Researcher: The target is 6,7-dimethyl-8-ribityllumazine synthase from Rhodophyta: MGLTFPDRKVDEKLRIGVIYTRWNAEFVGPMFKDVKDTLSDNGLKEDDIVLMQVPGAYELPIAARLMCASQKVDAVVCLGVLIKGETDHYEYIASAVTNGLMDLQLTLSTPIVFGVLTCRDEEQAKARSLGDKSHAGDWALTAIEMAQLRKSQMGGVSAGKKSVGFF

The starting nanobody, numbered sequentially like the target, is: EVQLVESGGGLVQPGGSLRLSCAASGRTFSLANMGWFRQAPGQEREFVALIYLAIGVTDYSDSAKGRFTISRDNAKNTVYLQMNSLKPEDTGVYFCAATESGSFGFNYWGQGTQVTVSS

A model of the two together, with the target as the first chain:
């Protein structure tokens, strides 16, 4: 008769970074709250979430790199809002951030969830950041899933260092 | 550099209320958040409440939810903690803390104000 052992879930502690912009705060705030609530609802405690504010979306790639280098995060959610007509450089900023974050996650083997809205106007920004049309909770779920994938493929290498940042 | 000064602590009976204030001075435009921690004798400092200044989101510890409210006065660079329905376990030194934009941790701390909840 063969031995049976209790099934054990892999008990993985995840550290998730959330980087958010100061610019367009009216739309970033609801998204930030949705991400935080979703992470908490899925078992992350305050100490499991590392937060950083940056001025605008253009700063998201360097901030994500700095967070990955120093905070042992398993994934990062980057939150920002770009509205066409706010700057002559809208398309350039949107492209630079998109490409920069994609390159960074591949270079660092750390999932970076693209939570940057690119909107035609403020009404679209409001619709996509608030209420039932917000995807911010889904971004948090994506971060969790990709963080779990990363840990399973890397054998849990990054676990353990406590961050003094936002709980 | 930023300086934080707490006030409003004191002695109060169980069920009572207190309002703590934290005035920030210096380079306050660079702050991302401000909030409150507390420490009872022999215990580790614990989180109470936080406000994210630019986006207006607030966070509370489980023990603070429903009883405490954090708010701010932008014109005076001051945050408040309204504490209602106080219990003896709320006794401790309450510290104001703030995070610099672009930082991962709390960069600035006040000296603390004593809150004592006792009959």
């Amino acid at each position: 008769m063969g031995l049976t052992f209790p099934d054990r879930k892999v008990d993985e502690k995840l550290r998730i970074g959330v980087i958010y912009t100061r610019w367009n705060a009216e739309f970033v705030g609801p998204m930030f709250k949705d991400v935080k609530d979703t992470l908490s609802d899925n078992g992350l405690k305050e100490d499991d979430i590392v937060l950083m504010q940056v001025p605008g979306a253009y700063e998201l790639p360097i901030a994500a790199r700095l967070m990955c280098a120093s905070q042992k995060v398993d994934a990062v959610v980057c939150l920002g809002v770009l509205i066409k007509g706010e700057t002559d450089h809208y398309e350039y900023i949107a492209s630079a951030v998109t490409n920069g974050l994609m390159d960074l996650q591949l270079t660092l083997s750390t999932p970076i969830v693209f939570g940057v809205l690119t909107c035609r106007d403020e009404e679209q920004a409001k619709a996509r950041s608030l209420g039932d049309k917000s995807h911010a909770g889904d971004w948090a779920l994506t971060a969790i899933e990709m963080a779990q994938l990363r840990k399973s493929q890397m054998g849990g290498v990054s676990a353990g260092k406590k961050s003094v940042g936002f709980f | 550099e930023v300086q934080l000064v707490e006030s409003g602590g004191g002695l109060v009976q169980p069920g009572g209320s207190l309002r703590l204030s934290c005035a920030a001075s210096g380079r306050t435009f660079s702050l991302a958040n401000m909030g409150w921690f507390r420490q009872a004798p022999g215990q580790e400092r614990e989180f109470v409440a936080l406000i994210y200044l630019a986006i207006g989101v607030t966070d509370y510890s489980d023990s603070a939810k429903g009883r405490f409210t954090i708010s701010r006065d932008n014109a005076k660079n001051t945050v408040y903690l309204q504490m209602n329905s106080l219990k003896p376990e709320d006794t401790g030194v309450y510290f104001c803390a703030a995070t610099e934009s672009g930082s991962f941790g709390f960069n600035y701390w006040g000296q603390g104000t004593q809150v004592t909840v006792s009959s």

Modeller: All structures and changes in binding here are computed, not measured.

Researcher: What does D59->N do in the binder's CDR2?

Modeller: It is predicted to bind worse. D59 forms a salt bridge with the target's K36, whereas N59 hydrogen-bonds to the target's E46. The amide is similar in size but uncharged, and its new bond apparently does not repay the lost attraction. The starting design remains the incumbent.

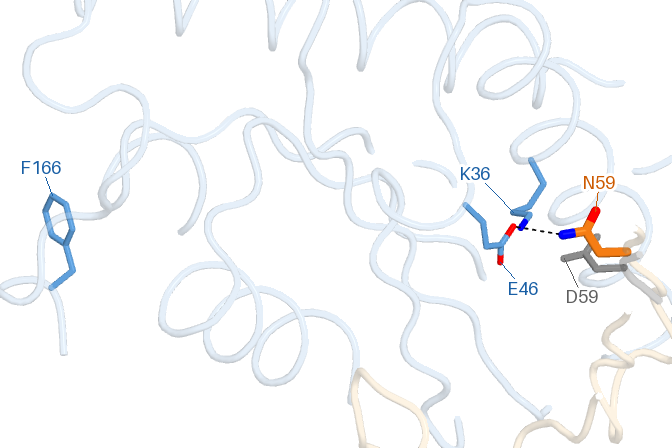
D59->N beside target K36 and E46, with the old side chain gray, the new one orange and target residues blue. Here and below, any dashes link polar atoms that lie close in one sampled model; some don't hold up in repeat predictions, and the text doesn't count them.

Researcher: And F104->Y, in CDR3?

Modeller: That is a predicted loss, so F104 stays. The phenylalanine rests against target V50, M52, M67 and Q71, a largely nonpolar patch. With tyrosine the pose shifts, and the ring lies by R15, D48, I49, V50 and Q71. Binder G102 gains backbone hydrogen bonds, but the D59 salt bridge and the bond from binder S101 to target R22 disappear. The hydroxyl may be awkward to accommodate in the original spot.

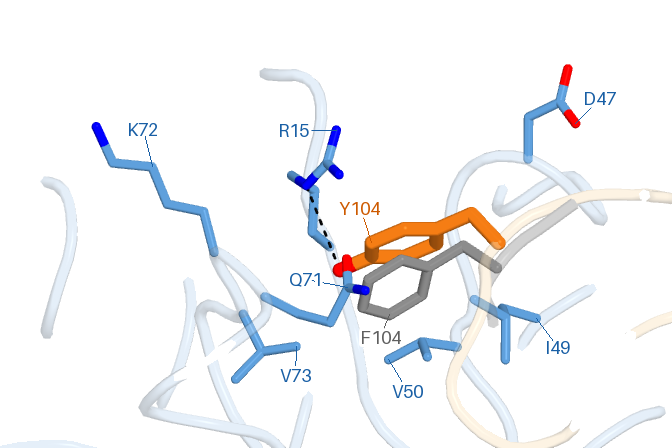
F104->Y near target R15, I49, V50 and Q71, with the old binder laid onto the new pose.

Researcher: What about L50->I/Y52->I in CDR2?

Modeller: The pair is predicted to bind far worse and is dropped. Binder Y52 lies against target F32 and L51 and hydrogen-bonds to K36; isoleucine keeps only F32. Binder L50 has no steady contact, and I50 merely grazes target L51. The pose moves, and S101 loses its bond to the backbone of target Q53. Removing tyrosine's ring and hydroxyl is a plausible cause, though the mutations are not separated.

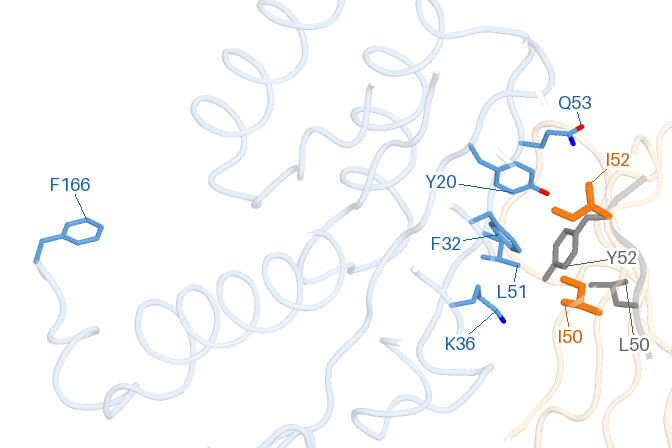
L50->I/Y52->I with target F32, K36 and L51.

Researcher: How does L50->N/F104->L fare?

Modeller: Predicted binding is about the same, and the incumbent stands. Binder position 50 still has no stable partner, while L104 keeps only target V50 from the ring's patch. In a shifted pose, S101 loses hydrogen bonds to target R22 and Q53, and G102 trades its bond with Q53 for bonds to L51 and Q71. These exchanges may roughly cancel.

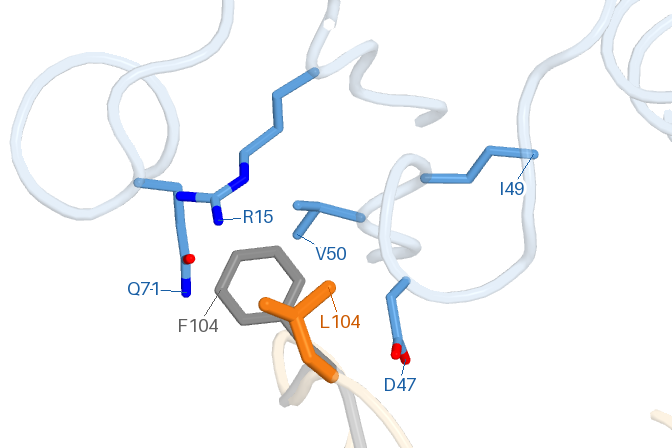
F104->L near target V50 and Q71, with the old binder laid onto the new pose.

Researcher: What happens with L50->W/I55->L?

Modeller: There is a large predicted loss, and neither mutation is kept. In the incumbent, binder I55 sits against target Y20, A25, G29 and F32, while L50 makes no lasting contact. The variant has no reliable pose, so there are no new contacts to read. Tryptophan adds much bulk and leucine moves a branch point, but this pair alone cannot show which matters.

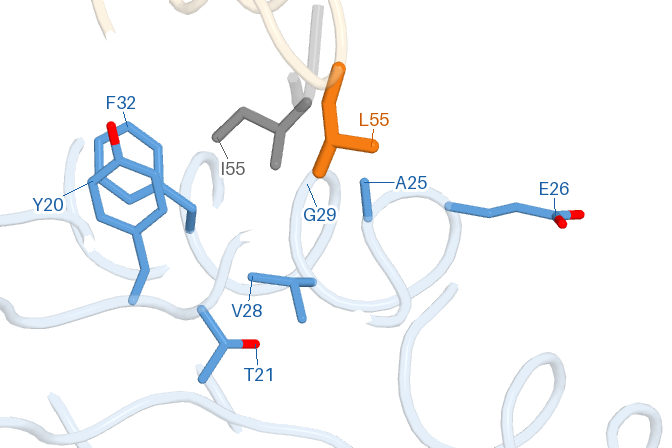
I55->L near target Y20, A25, G29 and F32, with the variant laid onto the earlier design's pose.

Researcher: And Y52->R/S101->R, across CDR2 and CDR3?

Modeller: This is predicted to diminish binding sharply, leaving the incumbent in place. Binder Y52 bonds to target K36, and S101 to R22 and Q53. Long, positive side chains at both sites could be repelled by that lysine and arginine. This is only an inference, since the variant cannot be placed with confidence.

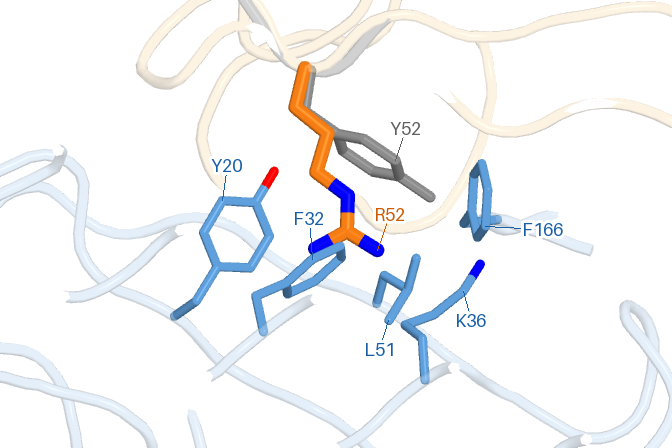
Y52->R near target F32, K36 and L51, with the variant laid onto the earlier design's pose.

Researcher: What does G102->S/F104->D do to CDR3?

Modeller: It is predicted to bind much worse and is set aside. Binder G102 makes a main-chain hydrogen bond with target Q53, an approach that a side chain might hinder. Aspartate at 104 would bring a charge to the greasy patch around target V50, M52 and M67. Either could hurt, and no trustworthy pose emerges to distinguish them.

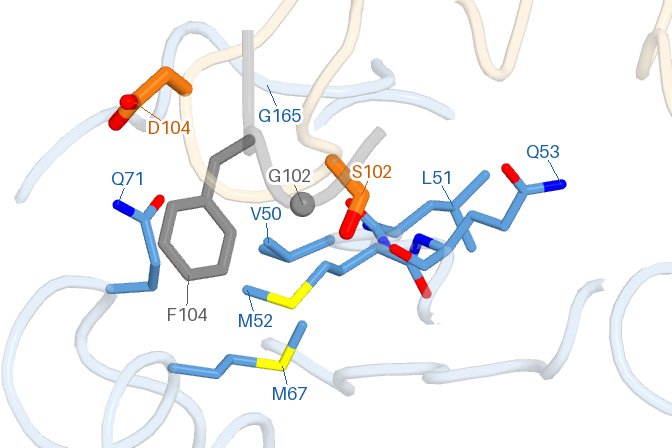
G102->S/F104->D near target V50, M52, Q53 and M67, with the variant laid onto the earlier design's pose.

Researcher: And F104->D/F106->Y?

Modeller: The predicted loss is again large, so the incumbent holds. Binder F106 has no steady contact beforehand, and the variant's placement is uncertain. Aspartate at 104 is common to this variant and the previous one, which suggests that replacing the nonpolar ring with a short, charged group is costly, without isolating it.

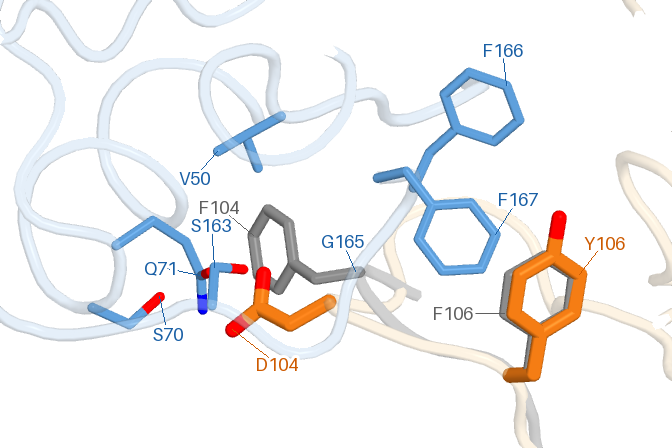
F104->D/F106->Y near target V50 and Q71, with the variant laid onto the earlier design's pose.

Researcher: How about L50->F/Y52->L?

Modeller: That variant is predicted to bind worse and is not retained. Binder F50 now reaches target F32 and K36, and L52 touches Y20 and F32. However, the tyrosine's hydrogen bond to K36 and its contact with target L51 are gone. The new nonpolar packing seems an incomplete substitute.

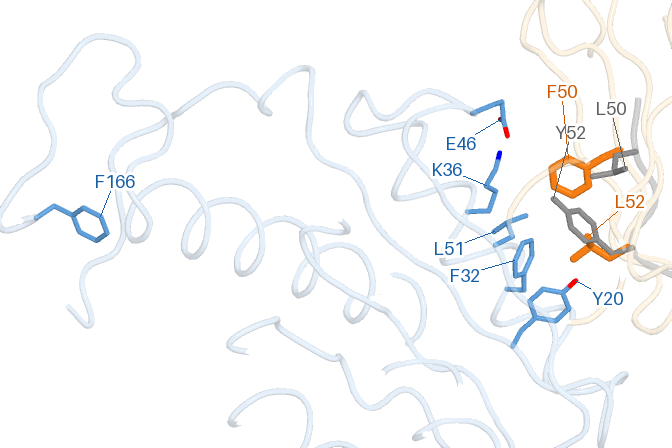
L50->F/Y52->L with target Y20, F32, K36 and L51.

Researcher: What does I55->L do alone?

Modeller: It is predicted to boost binding, and the variant becomes the incumbent. Binder L55 keeps isoleucine's contacts with target Y20, A25, G29 and F32, and adds V28. Leucine branches farther from the backbone, which may fit this hydrophobic helix face better. It also points to the tryptophan, or the combination, as the trouble in L50->W/I55->L.

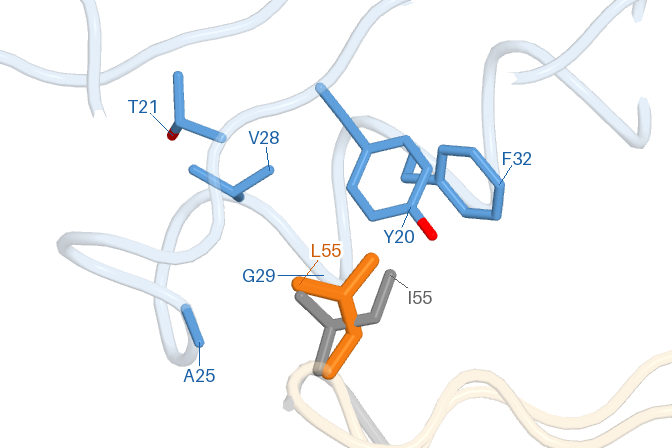
I55->L with target Y20, A25, V28, G29 and F32.

Researcher: What about A32->I/T99->R, in CDR1 and CDR3?

Modeller: Together they give a predicted gain, and both join L55 in the incumbent. Binder A32 touches target Q53, and the larger I32 also reaches L51. T99 has no steady contact, but R99 forms a salt bridge with target E46, hydrogen-bonds to the backbone of E46 and I49, and lies against L51. Arginine's length and charged tip seem suited to this site, although neither mutation can take the credit alone.

The shifted pose has possible costs. R99 is near the target's positive K36, and S101 loses its bonds to the R22 and Q53 side chains. Binder D59 switches its salt bridge from K36 to K33, close to the target's negative D37.

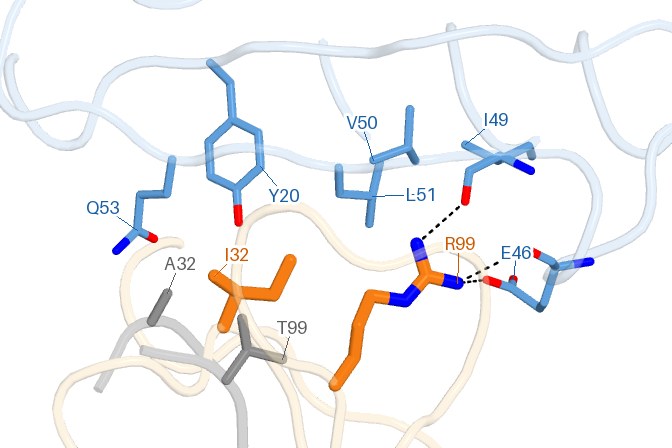
A32->I/T99->R with target E46, I49, L51 and Q53.

Researcher: And Y52->F/F104->Y on that background?

Modeller: It is predicted to bind far worse, and both are discarded. Phenylalanine at 52 lacks the hydroxyl that bonds to target K36. Binder F104, which now lies against target R15, D47, D48, I49, V50 and Q71, gains a hydroxyl that was already unfavorable in the starting design. Both may contribute, but there is no dependable pose to check.

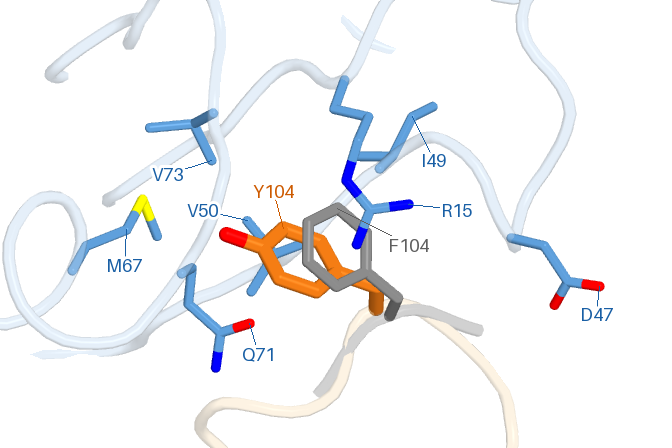
F104->Y near target R15, D47, V50 and Q71, with the variant laid onto the earlier design's pose.

Researcher: What does F104->M do?

Modeller: It leaves predicted binding essentially unchanged, and the incumbent keeps F104. Methionine retains target R15, D47 and V50 but gives up D48, I49 and Q71, and binder F106 loses its contact with target E46. As with leucine earlier, a sizeable nonpolar side chain appears to suffice without a ring.

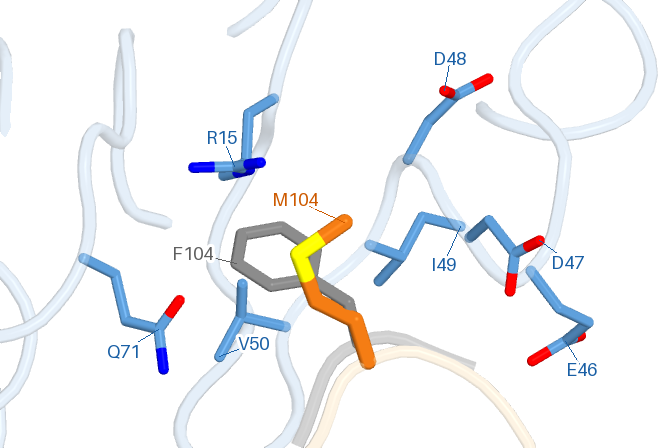
F104->M with target R15, D47, V50 and Q71.

Researcher: And G102->R?

Modeller: That brings a large predicted loss, so glycine stays. In the incumbent, the backbone of binder G102 hydrogen-bonds to the main chain of target L51 and to Q71. The variant yields no convincing pose. The loop may need glycine's small size or flexibility to lie against this strand, which would also fit the earlier variant with serine.

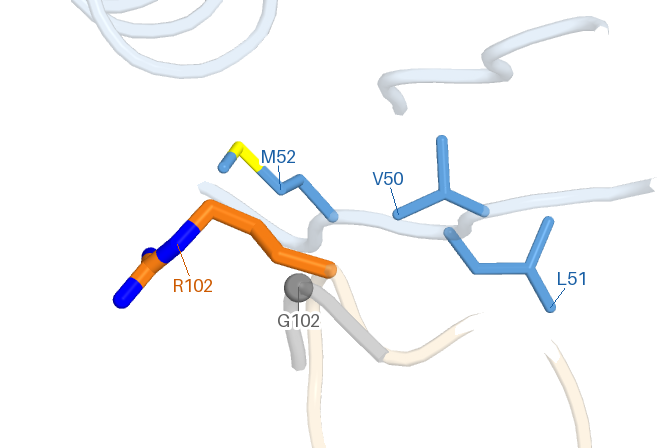
G102->R near target V50, L51 and M52, with the variant laid onto the earlier design's pose.

Researcher: What about F29->S/S101->D, in CDR1 and CDR3?

Modeller: The pair is predicted to bind better and is carried forward. Binder position 29 has no steady contact before or after, and D101 bonds to the backbone of target Q53 just as serine does. Elsewhere, binder I32 gains target M52 while L55 loses V28. These small differences do not clearly explain the gain or assign it to either mutation.

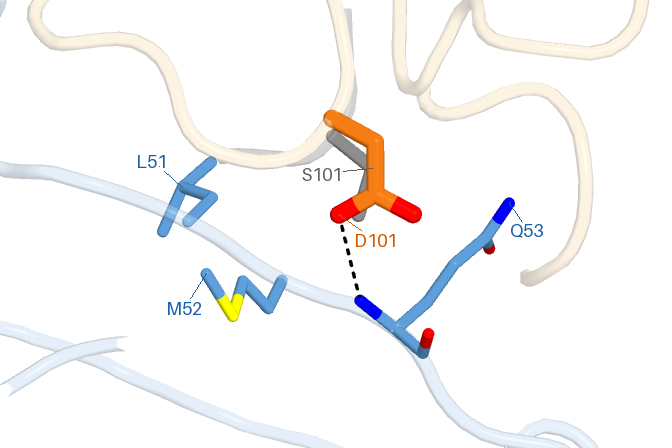
S101->D with target L51, M52 and Q53.

Researcher: Which design is best overall?

Modeller: The one carrying F29->S/A32->I/I55->L/T99->R/S101->D. It is predicted to bind far better than the start, with a confidently modelled interface.

Its sequence is: EVQLVESGGGLVQPGGSLRLSCAASGRTSSLINMGWFRQAPGQEREFVALIYLALGVTDYSDSAKGRFTISRDNAKNTVYLQMNSLKPEDTGVYFCAAREDGSFGFNYWGQGTQVTVSS

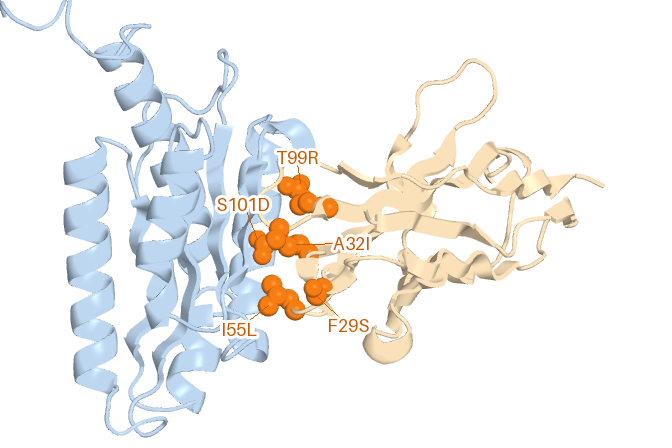
The whole final complex, with the target pale blue, the binder pale orange and side chains that differ from the start as orange spheres.

Researcher: So what does this target want from a binder?

Modeller: The predictions favor nonpolar packing on a helix and a strand, supported by hydrogen bonds and salt bridges. In CDR2, they favor leucine at 55 against target Y20, A25, G29 and F32, tyrosine at 52 reaching F32, L51 and K36, and a negative charge at 59 near a target lysine.

Along the strand, they favor isoleucine at binder 32 over target L51, M52 and Q53, together with arginine at 99 reaching E46. Binder G102 and G105 supply backbone bonds to target L51, I49 and E46, while a small polar residue at 101 bonds to Q53. Position 104 suits phenylalanine or methionine against target V50.

They disfavor neutralizing binder D59, tyrosine at 104 and arginine at 102. On the weaker evidence of paired mutations, they also argue against replacing Y52, or placing tryptophan at 50, arginine at 101 or aspartate at 104.